Q: The target is LptA, the chaperone component of the lipopolysaccharide export system in Pseudomonadota.

Target sequence: MLRKILVCTIATLALAGVAGAQDMQLRLGDSLNLSQSQLEITSDSLDVDQETGVSTFGGGVVASQGGMRLTAENLRIEYSENPEDGRQRIDRLVADGGVTMVTDHEAVEARQAVYSLAEQTLEMTGDVVMVQGANVLAGERFFADLRAGTGRMSGQVRTLIDLE

Starting minibinder: KLRFTPENAAEIRNRELVFESEDGYLYRAELIGPEPSDDGTYVYDMKLYDADGDDPLPVRVRFPKAQ

Structure prediction before any mutation:
């Protein structure tokens, strides 16, 4: 009877470190505190769902607030439950169908965007391309903390520049 | 579900929508208007409230073209 060495090969070396998760931190332009400005939305239609409280704007959506302008095919205003008291509150704007967002300092394209009113954050996802000054960046996700004025591009981040 | 479009915007005036969640809280939305603009669009001033809240999120809603 051969007692094979009970090999502690359980300590697999499959934990290859993921090198190349390259996030890029950014400074945004001033004054992205949008809550102090009138939100204006233009669209072909507005649906208000009385069961969920969701307002959905459809068709050629243009939303603006302060120095930010956003375009999409659809945009909805959603409630969420506040975990501290269980009440529903107005939480976020969700845009999809191909989104552009423009400020005086940045332009970003993506497939989807989520603006959290509650947290004052913006997340854009899906084939993200950002222009800021002379920089053109691409990645999978763009996240902004609007109160801090910071942003982060993540997911196979790369610079897109013309070769001279 | 209540639908607003350029075709019916001039016919729908000042609406209040009220719904009740499963937890018994009331939510409301108000649409004030419509007001015609210089280019033939219609504008509503919409107010969205938190559950049992008194401070609305104001939203200006514009429909880009009537007929």
């Amino acid at each position: 009877m051969l007692r094979k060495i009970l090999v502690c090969t359980i300590a697999t070396l499959a934990l290859a470190g993921v090198a190349g998760a390259q996030d890029m931190q950014l400074r945004l332009g001033d004054s992205l505190n949008l809550s102090q400005s009138q939100l204006e939305i233009t669209s072909d239609s507005l649906d208000v769902d009385q069961e969920t409280g969701v307002s959905t704007f459809g068709g050629g959506v243009v939303a603006s607030q302060g120095g930010m302008r956003l375009t999409a095919e659809n945009l909805r205003i959603e409630y969420s439950e506040n975990p501290e008291d269980g009440r529903q509150r107005i939480d976020r704007l969700v845009a999809d169908g191909g989104v552009t967002m423009v400020t005086d300092h940045e332009a970003v394209e993506a497939r989807q965007a989520v603006y959290s009113l509650a947290e004052q954050t913006l997340e854009m996802t899906g084939d993200v391309v950002m222009v800021q000054g002379a920089n053109v960046l691409a990645g999978e996700r763009f996240f902004a903390d609007l109160r801090a004025g910071t942003g982060r591009m993540s997911g196979q981040v790369r610079t897109l520049i013309d070769l001279e | 579900k209540l639908r607003f479009t350029p075709e019916n915007a001039a016919e729908i005036r000042n609406r209040e929508l009220v719904f009740e969640s499963e937890d018994g809280y009331l939510y409301r939305a108000e649409l004030i208007g419509p007001e015609p603009s210089d280019d033939g669009t219609y504008v509503y001033d919409m107010k969205l409230y938190d559950a049992d809240g008194d401070d609305p999120l104001p939203v200006r809603v514009r429909f880009p073209k009537a007929q």

A: Every structure and binding effect here is a computer prediction, not a measurement.

Q: Suppose R60W is introduced into the binder. What happens to its binding?

A: It would probably weaken sharply. Binder R60 lies against target Q38 and E40, while its backbone hydrogen-bonds to L39 and I41. With tryptophan, the complex cannot be placed reliably, so there are no new contacts to read. A rigid, bulky ring may fit poorly beside this strand pairing. The starting design remains the incumbent.

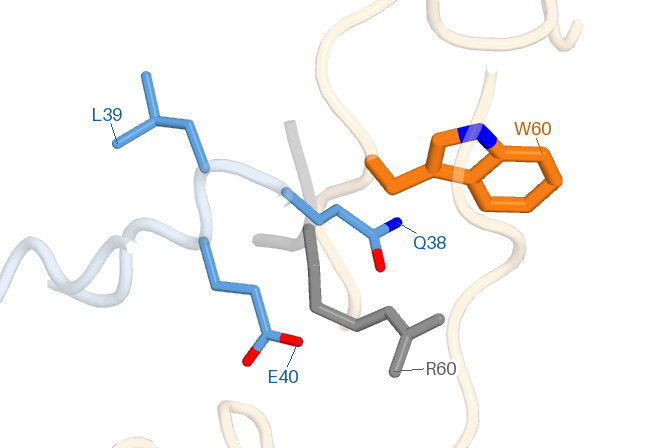
R60W near target Q38, L39 and E40, with the old side chain gray, the new one orange and target residues blue. Each close-up shows one of several predicted models, with close polar atoms joined by dashes; the text counts only contacts that most of the models share.

Q: Is binding stronger or weaker with F63I?

A: Stronger, by prediction, and F63I is carried forward. In the binder's sixth strand, phenylalanine touches target S45 and L46, whereas isoleucine meets D44 and S45. Elsewhere, binder L48 reaches target I90 and binder L57 reaches target L117. A smaller, beta-branched residue suits a strand and may let the surfaces settle together better.

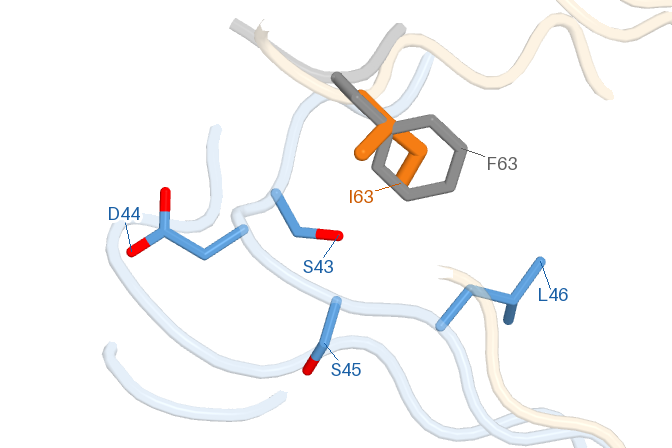
F63I beside target S43, D44, S45 and L46.

Q: Does Y27F retain less affinity than the incumbent?

A: Yes, it is predicted to retain less, so it is set aside. The ring, on the binder's third strand, still rests against target Y79 and Q88, but without its hydroxyl it loses a hydrogen bond to the Q88 backbone. Binder L17 and L48 also lose contacts, so the cause need not be that bond.

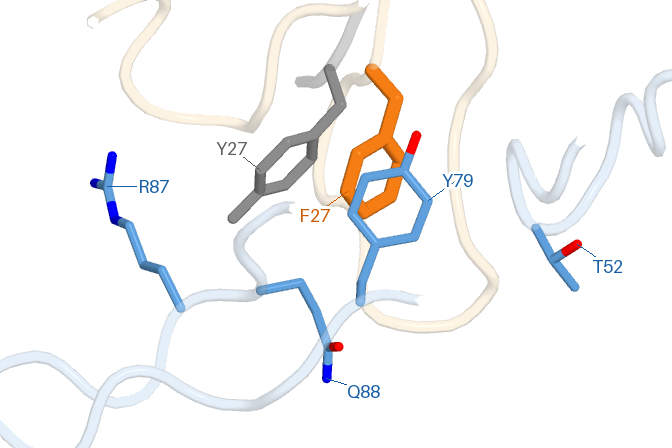
Y27F among target T52, Y79, R87 and Q88.

Q: What would happen with Y27A instead?

A: Probably little change in binding, and the incumbent stays. Alanine still touches target Y79 but gives up Q88, hydrogen bond included. Neither the ring nor that bond therefore looks essential. The contacts do not clearly explain why alanine fares better than phenylalanine.

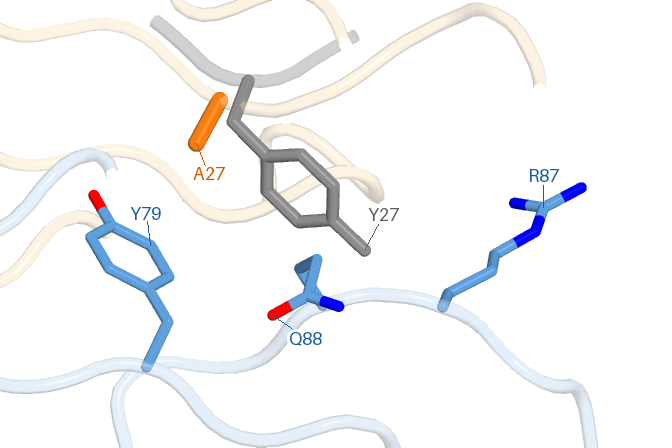
Y27A with target Y79, R87 and Q88.

Q: Stronger or weaker for F4I?

A: Stronger in the model, making this the new incumbent. Both residues, in the binder's first strand, form a backbone hydrogen bond with target L46 and nestle against that leucine. These unchanged contacts do not explain the gain, though isoleucine's preference for strands may steady the pairing.

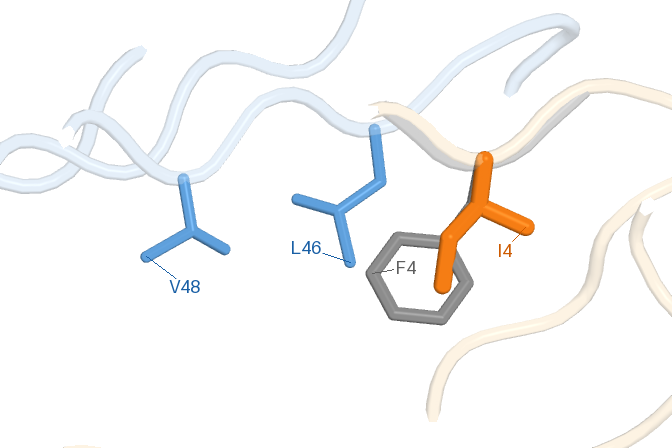
F4I next to target L46 and V48.

Q: Does I4N leave the binder with less affinity?

A: Yes, far less is expected, and isoleucine stays. Where binder I4 sits against target L46, the asparagine variant yields no dependable bound structure. Asparagine is similar in size but polar and less at home in a strand, which suggests this spot needs a hydrophobic side chain.

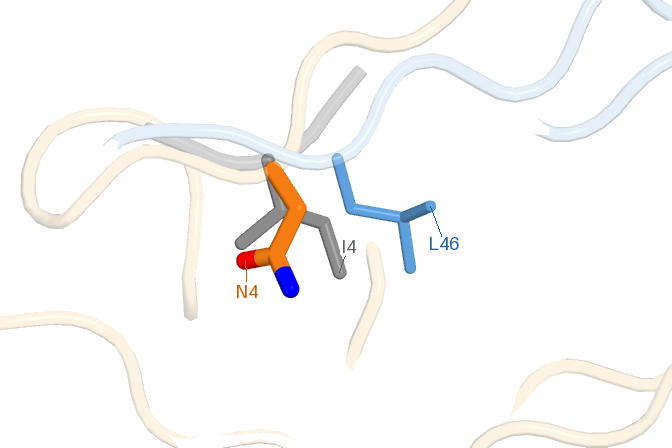
I4N beside target L46.

Q: Suppose F19L goes in. How does binding respond?

A: It would likely stay about level, so the edit is not kept. In the binder's second strand, leucine preserves the contacts with target Q50 and G53 and adds Y79. Binder E20 gains a backbone hydrogen bond to target Q50, while binder Y25 lets go of target R87. An aromatic ring seems optional at position 19.

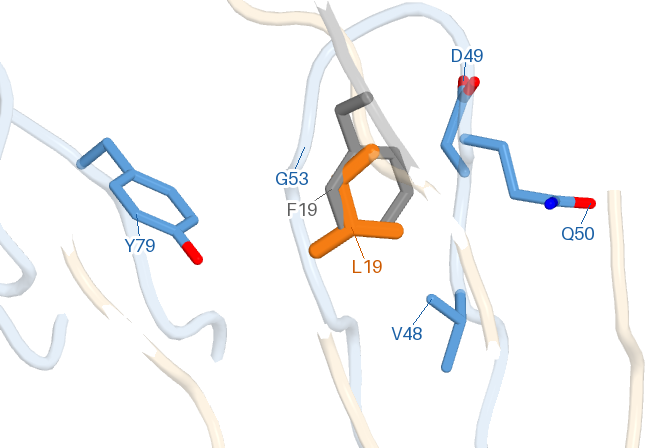
F19L with target V48, D49, Q50, G53 and Y79.

Q: Which word fits V59Y, stronger or weaker?

A: Weaker, as modelled, so valine remains. Binder V59, in the sixth strand, tucks against target L39 and I41. Tyrosine keeps L39, leaves I41, reaches F57 and I77, and hydrogen-bonds to S55. Meanwhile binder M46 loses target F57. The larger ring may disturb a hydrophobic region that valine already fits, despite the extra contacts.

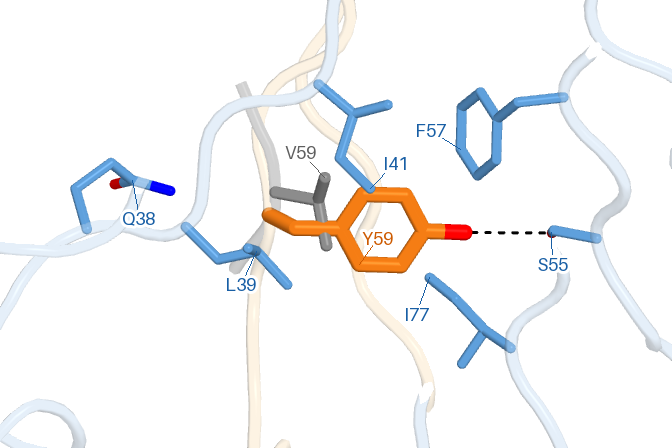
V59Y among target L39, I41, S55, F57 and I77.

Q: Does R60G hold less affinity than the incumbent?

A: No, predicted affinity is about the same, and the incumbent stands. Glycine loses the side-chain contacts with target Q38 and E40 but keeps the backbone hydrogen bonds to L39 and I41. This position apparently works mainly through its backbone, so tryptophan's trouble more likely comes from its bulk than from the missing arginine.

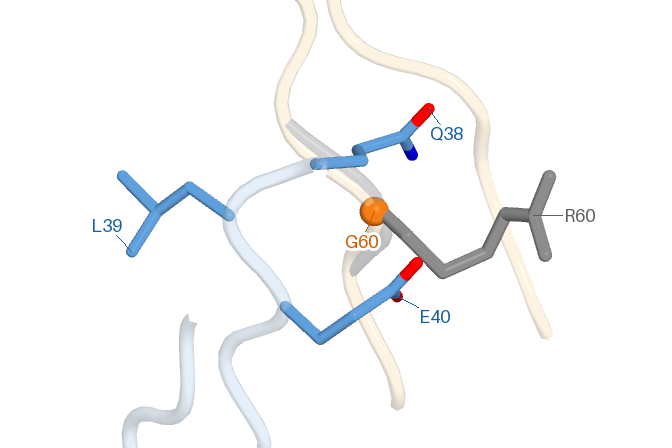
R60G near target Q38, L39 and E40.

Q: What would R3S do to binding?

A: Probably very little, and it is not adopted. Binder R3, in the first strand, lies against target D47 and forms a salt bridge with it. Serine hydrogen-bonds to the same aspartate. Water competes strongly for charged groups, which may be why a small polar partner does about as well.

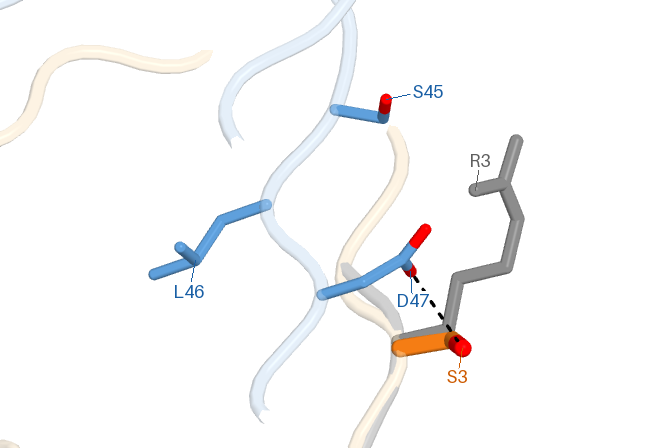
R3S alongside target S45, L46 and D47.

Q: Is L57P stronger or weaker?

A: Much weaker, the prediction says, so leucine stays. Binder L57, in the sixth strand, leans on target I90, while proline makes no lasting target contact. Binder M46 also loses target F57. Proline removes hydrophobic reach and a backbone NH, so it may distort the strand as well as vacate the contact.

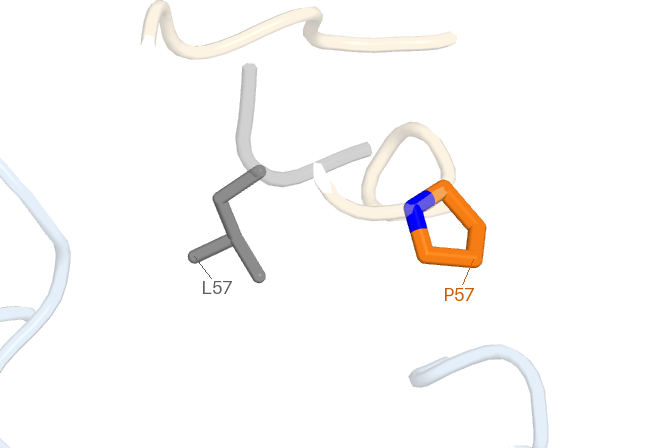
L57P, with the old binder laid onto the new pose and no target residue close enough to draw.

Q: Does L17F+Y27A retain less affinity?

A: No, computed affinity is about equal, and neither edit is kept. In the binder's second strand, phenylalanine keeps leucine's contact with target V48 and adds Q50. Alanine again holds target Y79 and loses Q88. Both edits may be nearly neutral, as Y27A is earlier, or small effects may cancel.

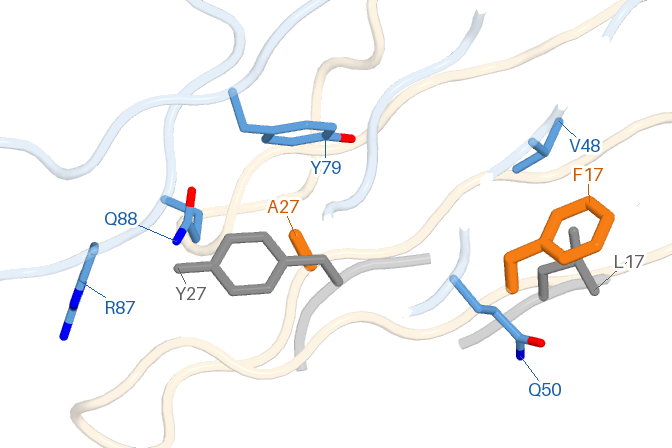
L17F+Y27A with target V48, Q50, Y79, R87 and Q88.

Q: Suppose Y27F is introduced now that the binder carries F4I. What happens?

A: Probably little change in binding, leaving the incumbent in place. Phenylalanine again touches target Y79 and Q88 without the hydrogen bond. This time binder L17 and L48 lose nothing, and L17 gains target Q50. The earlier penalty may thus reflect those surrounding shifts more than the hydroxyl itself.

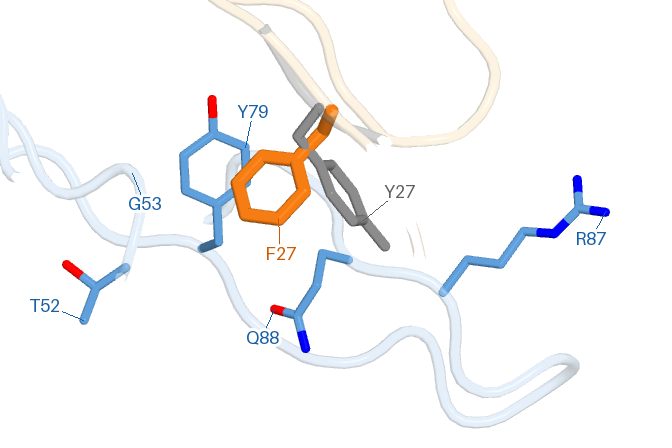
Y27F amid target T52, G53, Y79, R87 and Q88.

Q: Stronger or weaker with Y27S+A29I?

A: Stronger, by prediction, and both edits join the incumbent. Serine gives up target Y79 but still touches and hydrogen-bonds to Q88. Along the same binder strand, A29 only grazes target V48, whereas isoleucine settles against G53. Binder M46 also shifts from target F57 to L46. Moving bulk toward a glycine, which leaves room for it, may improve the fit, but neither edit is tested alone, so the credit belongs to the pair.

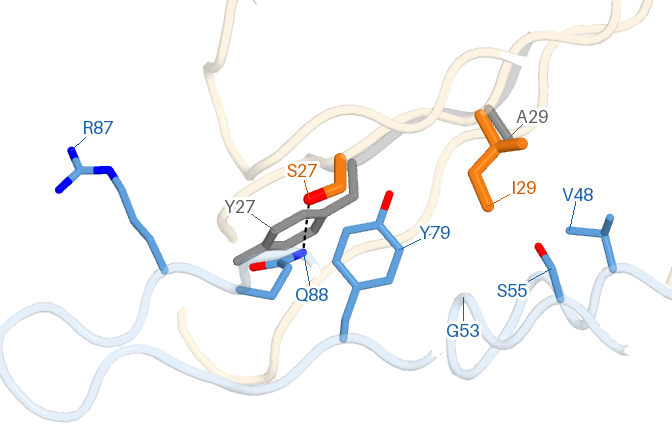
Y27S+A29I with target V48, G53, S55, Y79, R87 and Q88.

Q: Does I63K+P64Y have less affinity than that incumbent?

A: Yes, far less is predicted, and the pair is dropped. Beforehand, binder I63 rests on target S45 and binder P64 just brushes target S43 and D44. Afterward, no trustworthy arrangement emerges. A charge at 63 or a large ring replacing proline could upset this end of the strand, but their effects cannot be separated.

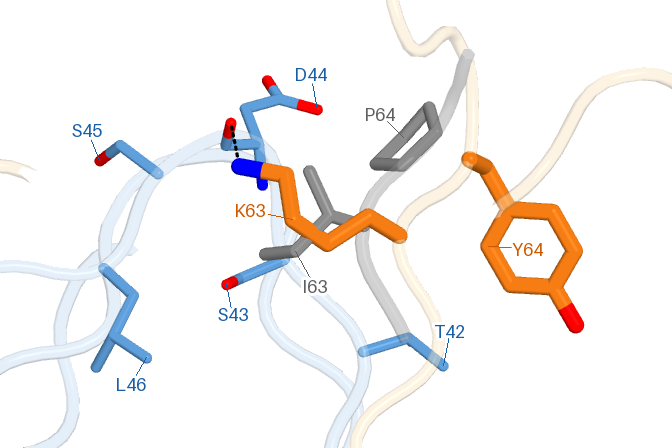
I63K+P64Y near target T42, S43, D44, S45 and L46.

Q: How would binding change with K1S+Y25N?

A: Probably hardly at all, so the incumbent stays. Binder position 1 only skims the target with either residue. Binder Y25 contacts target G86 and R87 and has a backbone hydrogen bond with Q88, while asparagine touches and hydrogen-bonds to R87. A smaller polar residue seems adequate there, at least in this pairing.

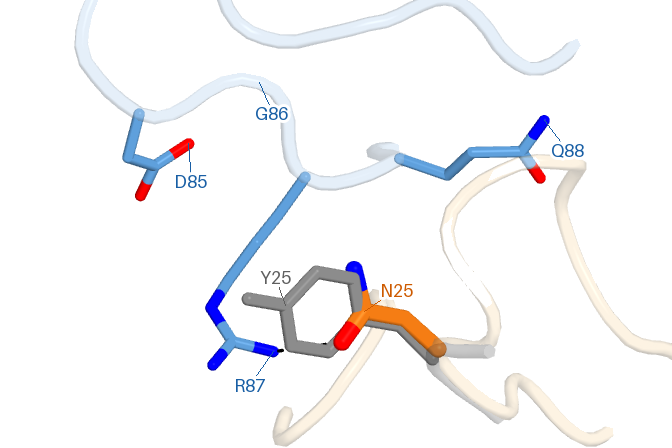
Y25N beside target D85, G86, R87 and Q88.

Q: Is K1H+I4N stronger or weaker?

A: Far weaker in the model, and neither edit is kept. Unlike the loosely placed lysine, histidine meets target D47 and D49 and hydrogen-bonds to D47. Asparagine keeps the backbone bond to target L46 but loses the side-chain contact. Since I4N alone also fares very poorly, it is the likelier cause.

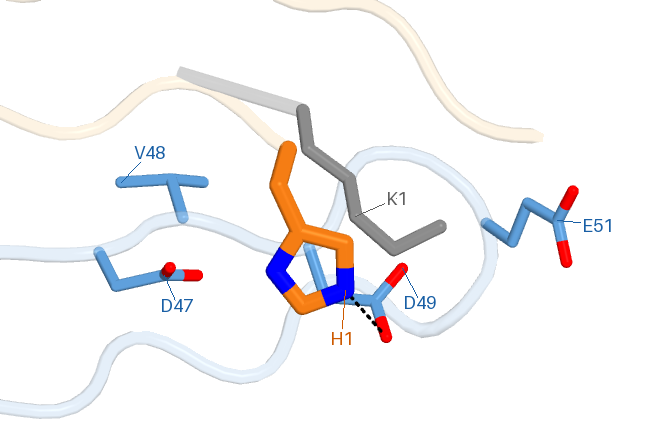
K1H with target D47, V48, D49 and E51.

Q: Which design ranks best overall?

A: The one carrying F4I+Y27S+A29I+F63I. It has a confidently modelled interface and is predicted to bind far better than the start.

Its sequence is: KLRITPENAAEIRNRELVFESEDGYLSRIELIGPEPSDDGTYVYDMKLYDADGDDPLPVRVRIPKAQ

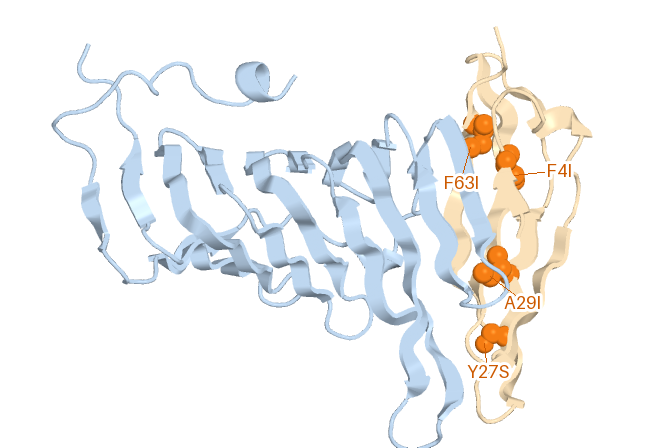
The whole final complex, with the target pale blue, the binder pale orange and side chains that differ from the start as orange spheres.

Q: What does this target want from a binder?

A: The predictions favor backbone pairing along the target's strands: binder L2 and I4 with target V48 and L46, and binder R60 and R62 with target L39, I41 and S43. Around that pairing they favor compact hydrophobic side chains, namely isoleucine at 4 against target L46, isoleucine at 63 against S45, valine at 59 against L39 and I41, and leucine at 57 against I90 and L117. They also favor serine at 27, by target Q88, together with isoleucine at 29, over target G53.

There is more latitude at binder positions 3, 19 and 60, which tolerate smaller residues, and apparently at 1, 17 and 25, though those change only in pairs. The predictions argue against asparagine at 4, proline at 57, large aromatics at 59 or 60, and lysine at 63 combined with tyrosine at 64. Overall, they favor preserving the strand pairing and its snug hydrophobic support over adding contacts at the rim.